Substitutions in a nanobody against Shewanella Blc

The target is the outer membrane lipoprotein Blc from Shewanella.

Target sequence: MKKFVVLLALWILTGCAGKPMPVIQDFDLDNYLGTWYEIARIDNRFERGLTEVTAQYRRQGDAVQVINRGFSAQSGEWQQAIGKARFVASANEGRLEVSFFGPFYGNYQILAATKSNDGRYRTALVAGNDLDYLWLLSRQRSLPDDELNLFKEKIRALGIQPDDLVWLTHSPAL

Starting nanobody, numbered sequentially rather than by an antibody scheme: QVQLQESGGGLVQAGGSLRLSCAASGNDFITTVEGWYRQAPGKEREFVAAIFLGGIAPYADSVKGRFTISRDNAKNTVYLQMNSLKPEDTAVYYCASHSGDYWGQGTQVTVSS

Predicted starting complex, target first:
């Protein structure tokens, strides 16, 4: 276990791509754009202590603008990161990479997603370079119990206990 | 819109030091990543250093060990401490944020031999 973690860390430091995971197929970017609420995460140093976390994806030429926001109760202030995403290979699969500054990027792998009746994606399970980075995203501030249970089972199938995630509560719309 | 203002450039002899400052204004949010690029005459703009909230501060290989980036959140200001300067460090230095989408006007650093 420790040997694999060290190898992954060295791989990230050299700028190598993460290990590919199975991602959603027949991906439709236009139906993925817009605002997403972070329902749960594996905690990471970029988001530690943040609540009210959202991501917004906008088409920007051949790329996707990424706007991540979160509230820090510790500082009492909103934080923002703006980056750019692009497809790694094909726009027909949910495998992208995101950069927030310079030549540094991380993988964005959409492992599972559901759609609403209008064809827009509604809930998505996303991994980073590997399963040390995992997000459950939704168009809604909270999930109905049946969809919540569905995605908890998908998380367990990855070898992750849902209780080990940070689960967020979002304030009502104003 | 975010406005970035660099200062601290100038002429310095090789082996000397300079401290660049980048003040940010016009943003309702704390920017979680800011950094520096530089451009020498006839060359493409290149990455120098960045600082992320959470303490990660990557550097270009050419400046690692000589330059130190830091951030003062109370002043909304990012600093680049440049030590052991070489003539090869001569460039216009740009403060940047958001994947380099927002740039300052630049500050000239000239290192004489």
């Amino acid at each position: 276990m420790k040997k694999f973690v060290v190898l992954l860390a060295l791989w990230i430091l050299t700028g190598c791509a993460g290990k590919p995971m199975p991602v959603i197929q027949d991906f439709d970017l236009d139906n993925y754009l817009g605002t997403w609420y972070e329902i749960a995460r594996i905690d990471n140093r970029f988001e530690r202590g943040l609540t009210e976390v959202t991501a917004q994806y906008r088409r920007q030429g051949d790329a996707v603008q990424v706007i991540n926001r979160g509230f820090s109760a510790q500082s009492g202030e909103w934080q923002q990161a703006i980056g750019k995403a692009r497809f790694v290979a094909s726009a027909n699969e949910g495998r992208l990479e995101v950069s927030f500054f310079g030549p540094f990027y991380g993988n964005y792998q959409i492992l599972a997603a559901t759609k609403s009746n209008d064809g827009r994606y509604r809930t998505a399970l996303v991994a980073g370079n590997d399963l040390d980075y995992l997000w459950l995203l939704s168009r809604q501030r909270s999930l109905p119990d049946d969809e919540l249970n569905l995605f908890k089972e998908k998380i367990r199938a990855l070898g992750i206990q849902p209780d080990d995630l940070v689960w967020l509560t979002h304030s009502p719309a104003l | 819109q975010v406005q970035l203002q660099e200062s601290g450039g100038g002429l310095v002899q090789a082996g000397g030091s300079l401290r660049l400052s980048c003040a940010a204004s016009g943003n309702d949010f704390i920017t979680t990543v800011e950094g520096w690029y530089r451009q020498a005459p006839g060359k493409e703009r290149e990455f120098v250093a960045a600082i992320f909230l959470g303490g990660i501060a990557p550097y270009a290989d050419s400046v690692k060990g000589r330059f130190t980036i830091s951030r003062d959140n109370a002043k909304n200001t990012v600093y680049l401490q440049m030590n052991s300067l070489k003539p090869e460090d001569t460039a216009v230095y740009y403060c940047a944020s958001h994947s380099g989408d927002y740039w300052g006007q630049g500050t000239q650093v000239t290192v004489s031999s």

All structures and changes in binding described here come from computation, not measurement.

1. What does T32→N do in the binder's CDR1, where threonine rests against target Q79 and hydrogen-bonds to the backbone of Q80? Predicted binding is reduced, so the starting design remains the incumbent, the best so far. The variant cannot be placed reliably on the target. Threonine's branched side chain may favor the extended shape needed to pair with this target strand, which asparagine supports less well.

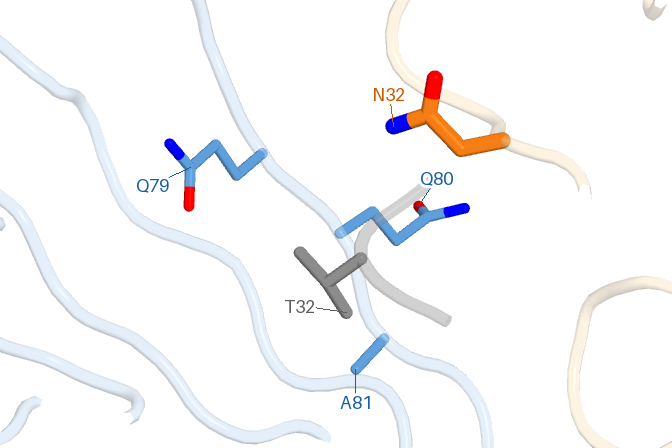
T32→N, laid onto the earlier pose near target Q79, Q80 and A81, with the old side chain gray, the new one orange and target residues blue. Dashes in these pictures mark polar contacts in a single prediction; the description keeps to bonds found in a majority of the models.

2. How does the binder fare with E34→M and G54→S, at positions that only graze target F101 and R45, respectively? The predicted effect is positive, and both substitutions are kept. M34 still grazes F101, and S54 lightly touches R45 and F46, while binder H98 gains contact with target A81 and a hydrogen bond to the I82 backbone. Removing a charge beside an aromatic ring may help, but neither substitution is tested alone.

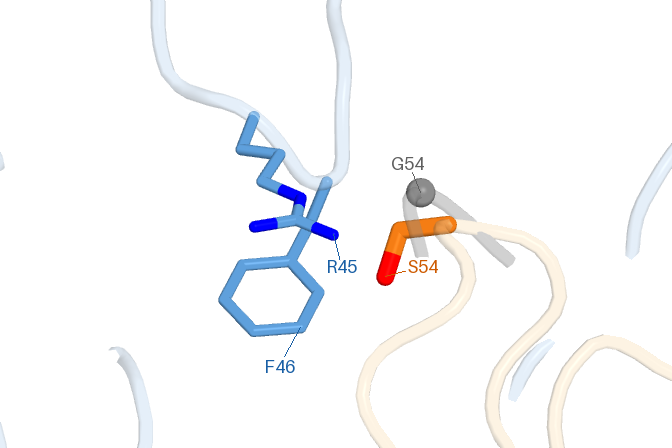
G54→S beside target R45 and F46.

3. Binder P58, in CDR2, lies against target F104; what follows from P58→L? The variant is predicted to bind more tightly and becomes the incumbent. Leucine meets the same loop residue, and its longer, more adaptable nonpolar side chain probably covers the ring better.

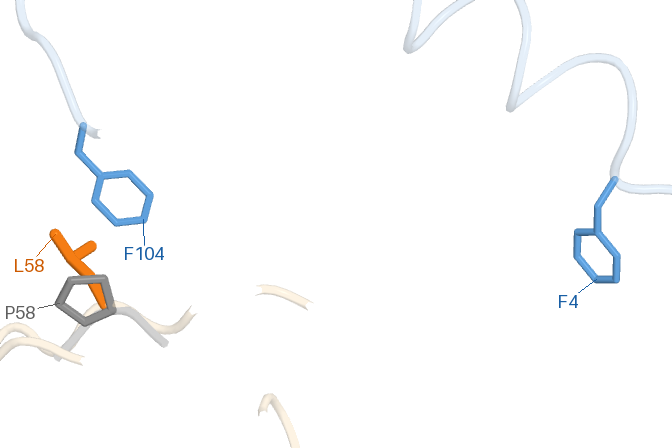
P58→L with target F4 and F104.

4. What if F52→Y adds a hydroxyl to the CDR2 ring that contacts target F46 and F100? The substitution is predicted to be damaging and is dropped. Tyrosine keeps F46 but loses F100, suggesting that a polar tip brings no benefit among these nonpolar rings.

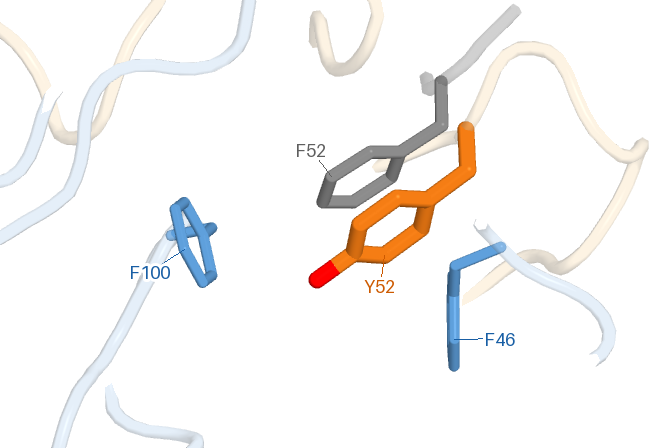
F52→Y with target F46 and F100.

5. What comes of pairing I30→T with A50→K, when binder I30 touches target E77 and pairs its backbone with W78 and Q80, and binder A50 sits against target F101? Predicted binding is greatly reduced, and the incumbent stands. No dependable bound arrangement emerges. A long, charged lysine plausibly cannot fit where alanine meets F101, although the loss of isoleucine could also contribute.

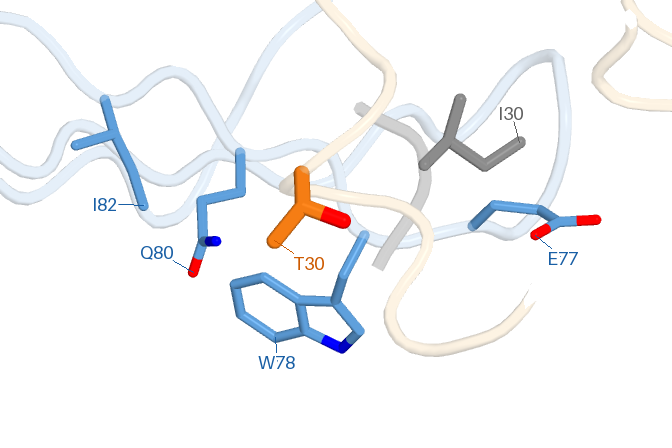
I30→T, superimposed on the earlier pose, with target E77, W78, Q80 and I82.

6. In CDR3, H98 contacts target I82 and bonds to its backbone, while binder S99 touches target K84 and bonds to the backbone of target S99, F100 and F101. What happens with H98→F and S99→W? The predicted effect is strongly negative, and neither is kept. The variant's position on the target is uncertain. Two bulky rings may crowd a loop that runs close to the target backbone, though their separate effects are unknown.

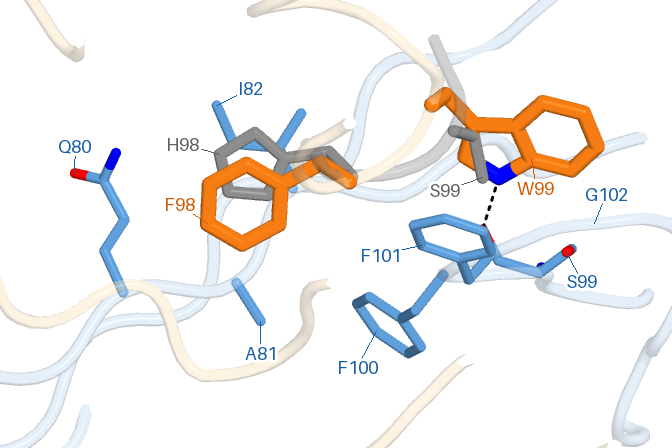
H98→F and S99→W near target Q80 to I82 and S99 to G102.

7. How do S54→R and L58→F affect CDR2, where serine brushes target R45 and F46 and leucine leans on target F104? This variant is predicted to bind more weakly, so S54 and L58 stay. Arginine reaches the backbone of target R48 with a hydrogen bond, and phenylalanine still meets F104. These contacts do not explain the decline.

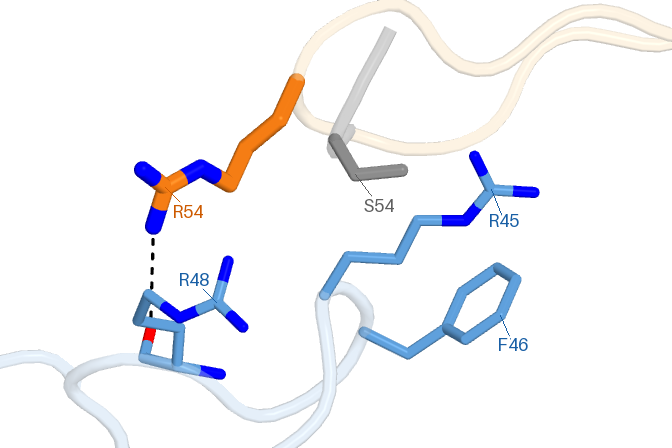
S54→R with target R45, F46 and R48.

8. What about F52→L with S99→N, given that binder F52 contacts target F46 and F100, and the serine touches target K84 and bonds to the target backbone from S99 to F101? The pair is predicted to be damaging and is set aside. L52 retains only F46. N99 lies against target G83 and S99 to F101, bonding to the backbone of S99, F100 and G102. Elsewhere, binder V33 loses target F100, and binder F47 loses target G102. Thinner nonpolar packing around F100 is a possible cause.

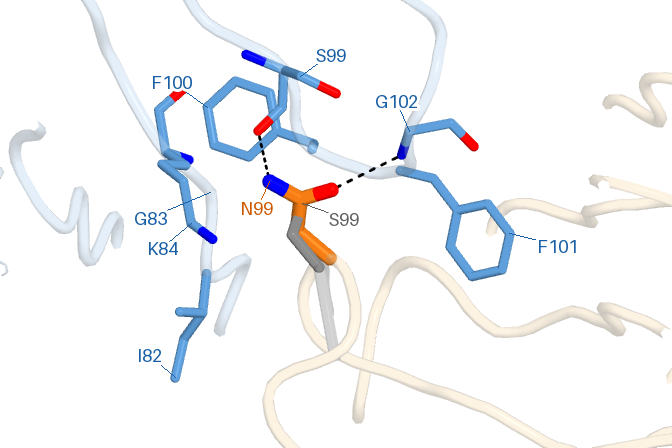
Binder S99→N among target I82 to K84 and S99 to G102.

9. What does S99→A alone do to that same binder serine, with its K84 contact and its bonds to the target loop? Predicted binding is reduced, leaving the incumbent in place. Alanine touches target G83 and K84 and pairs its backbone with I82 and F100, but has no hydroxyl to offer. The position seems to prefer a compact side chain that can form hydrogen bonds.

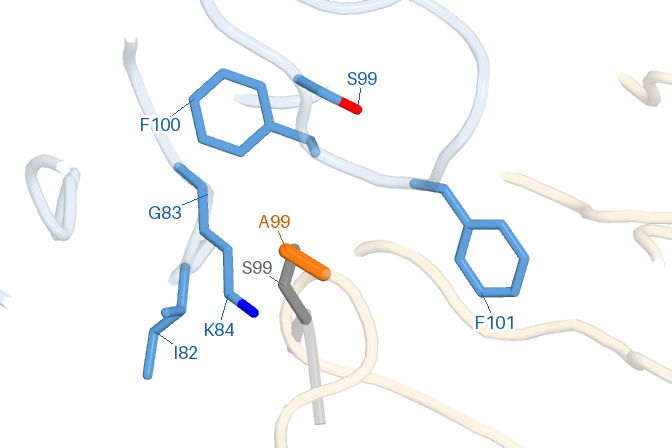
Binder S99→A among target I82 to K84 and S99 to F101.

10. Binder T32 contacts target Q79 and Q80 and bonds to the Q80 backbone, while binder H98 contacts and bonds to target I82. Where do T32→V and H98→G lead? Together they are predicted to be advantageous, giving a new incumbent. V32 keeps the packing and backbone pairing and adds target A81, whereas G98 only skims I82, F100 and F101. Binder S99 trades its K84 contact for closer engagement of target S99 and F100, and binder I56 loses target R45 and F46. Valine preserves threonine's strand-friendly branching and glycine may let CDR3 settle, so either could be responsible.

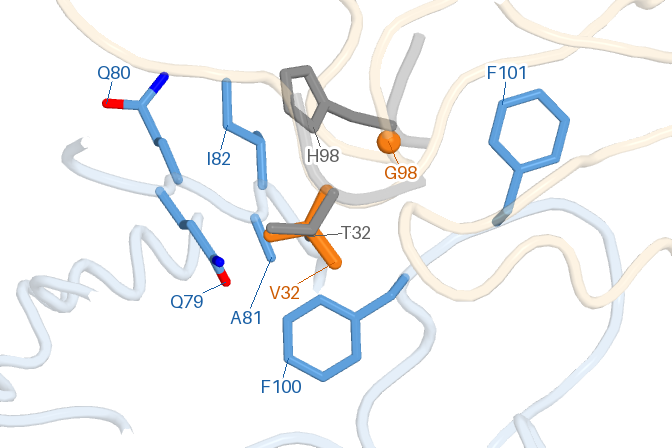
T32→V and H98→G with target Q79 to I82, F100 and F101.

11. What is the effect of combining F52→Y and S99→N, now that binder F52 rests on target F46, and the serine touches target G83 and bonds to target I82 and S99 to F101? Predicted binding is essentially unchanged, and the incumbent is retained. Y52 keeps F46, while N99 contacts target G83, K84 and F100 and bonds to the S99 backbone. Among other shifts, binder I56 regains target F46 and binder V33 loses target F100. Gains and losses may roughly cancel.

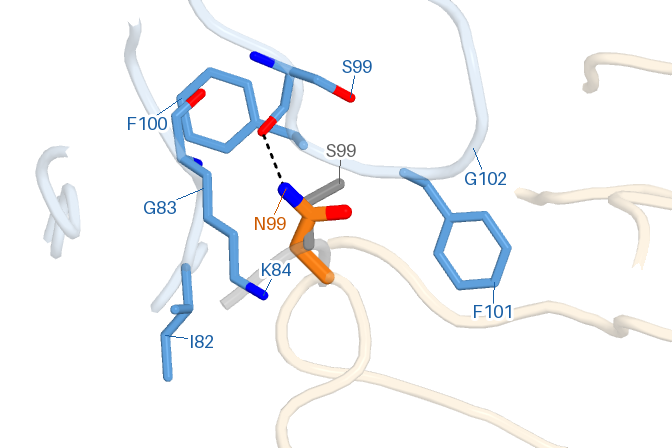
Binder S99→N beside target G83, K84, S99 and F100.

12. How does the design respond to F29→E and S97→F, where binder F29 lies against target R69 and W78 to Q80, and binder S97 hardly reaches target I82? The pair is predicted to be tolerated, with no clear gain, and is not adopted. E29 keeps most of the packing, forms a salt bridge with R69 and hydrogen-bonds to Q80, while F97 settles against I82. However, binder S99 loses bonds to target I82 and F101, and binder D101 loses its bond to target Q60, which may offset the additions.

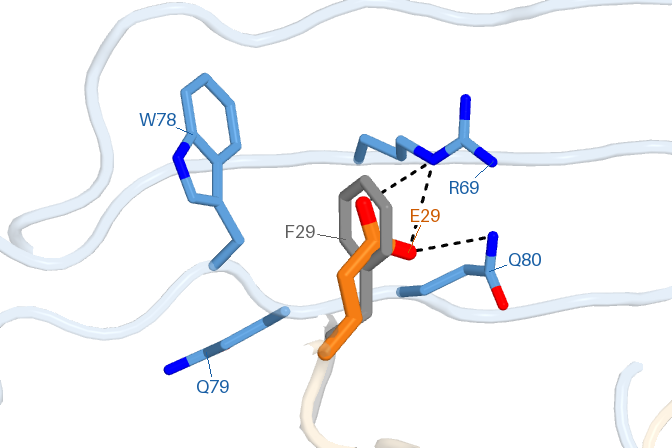
F29→E with target R69, W78, Q79 and Q80.

13. Binder T31 makes only glancing contact with target Q80, and binder S99 still bonds to target I82 and S99 to F101. What do T31→P and S99→N bring? Predicted binding is improved, and both pass into the incumbent. P31 remains peripheral, and N99 touches target G83 and F100 without the serine's hydrogen bonds. Binder I56 regains target F46, binder D101 switches from target Q60 to Q65, and binder Y102 slips away from target I82. The contacts offer no clear explanation, though proline might stiffen CDR1 in a useful shape.

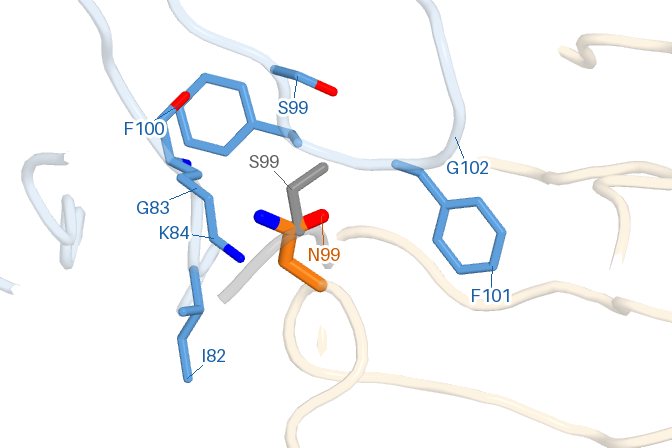
Binder S99→N with target I82 to K84 and S99 to G102.

14. What results from D101→V and Y102→R in CDR3, where aspartate hydrogen-bonds to target Q65 and tyrosine just brushes target I82? The design is predicted to bind more tightly and takes over as incumbent. V101 rests against I82, while R102 finds no lasting partner. Binder N99 gains backbone pairing with I82, plus packing and a hydrogen bond with target S99. A nonpolar neighbor may suit I82 and help seat the loop, but the pair also shifts the charge, so valine cannot take sole credit.

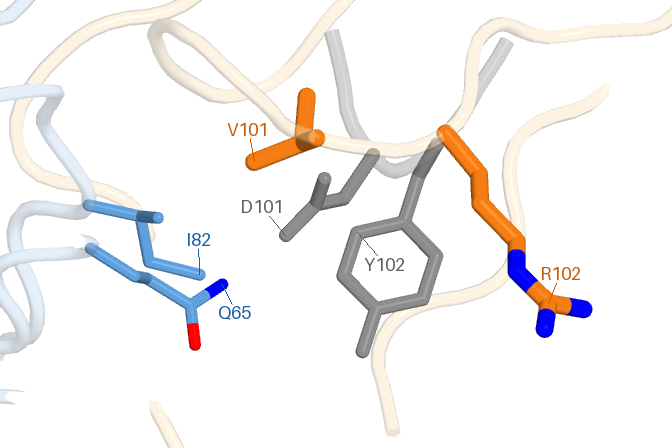
D101→V and Y102→R with target Q65 and I82.

15. What if G98→F and G100→Q replace two binder glycines, the first skimming target I82, F100 and F101, the second bonding through its backbone to target Q60? The predicted effect is negative, so both glycines stay. F98 contacts I82, but Q100 has no persistent contact, and binder N99 loses its pairing with I82 and its packing against target G83 and S99. The added bulk, or the loss of glycine's flexibility, probably unsettles the loop.

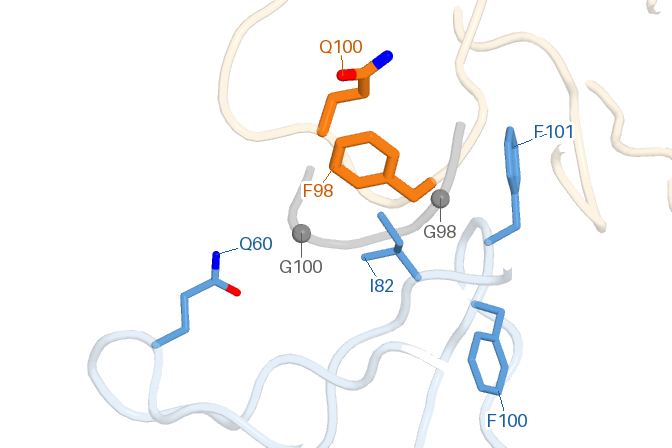
G98→F and G100→Q with target Q60, I82, F100 and F101.

The best design overall is the incumbent from step 14, which is predicted to bind far more tightly than the start and has a confidently modelled interface. It carries T31→P, T32→V, E34→M, G54→S, P58→L, H98→G, S99→N, D101→V and Y102→R.

Final sequence: QVQLQESGGGLVQAGGSLRLSCAASGNDFIPVVMGWYRQAPGKEREFVAAIFLSGIALYADSVKGRFTISRDNAKNTVYLQMNSLKPEDTAVYYCASGNGVRWGQGTQVTVSS

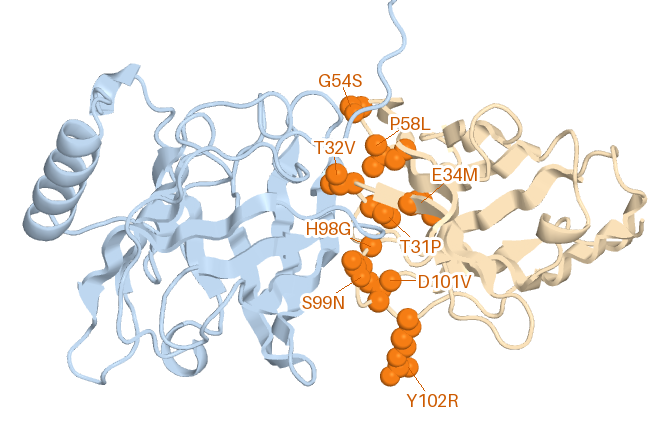
The final complex, with the target pale blue, the binder pale orange and side chains that differ from the start as orange spheres.

What, then, does this target want from a binder? The predictions favor a CDR1 that pairs with the backbone of target W78 and Q80 through binder I30 and V32, with a compact, branched side chain at 32. Binder F29 covers target R69 and W78, although glutamate is tolerated there alongside S97→F.

They also favor nonpolar or aromatic partners for the target loop from F100 to F104: binder V33, Y37 and F47, small alanines at 50 and 96, and leucine at 58, the only improvement shown by a lone substitution. Nearby, binder I56 meets target F46, and nothing tried at 52 improves on phenylalanine. In CDR3, the preferred combination is a compact polar residue at 99 between two glycines, with V101 against target I82.

The predictions argue against asparagine at binder position 32 and alanine at 99. On the evidence of paired substitutions only, they also discourage lysine at 50 and bulky rings at 98 or 99. An added hydrogen bond or salt bridge does not guarantee tighter predicted binding, so each is best weighed against what the rest of the interface loses.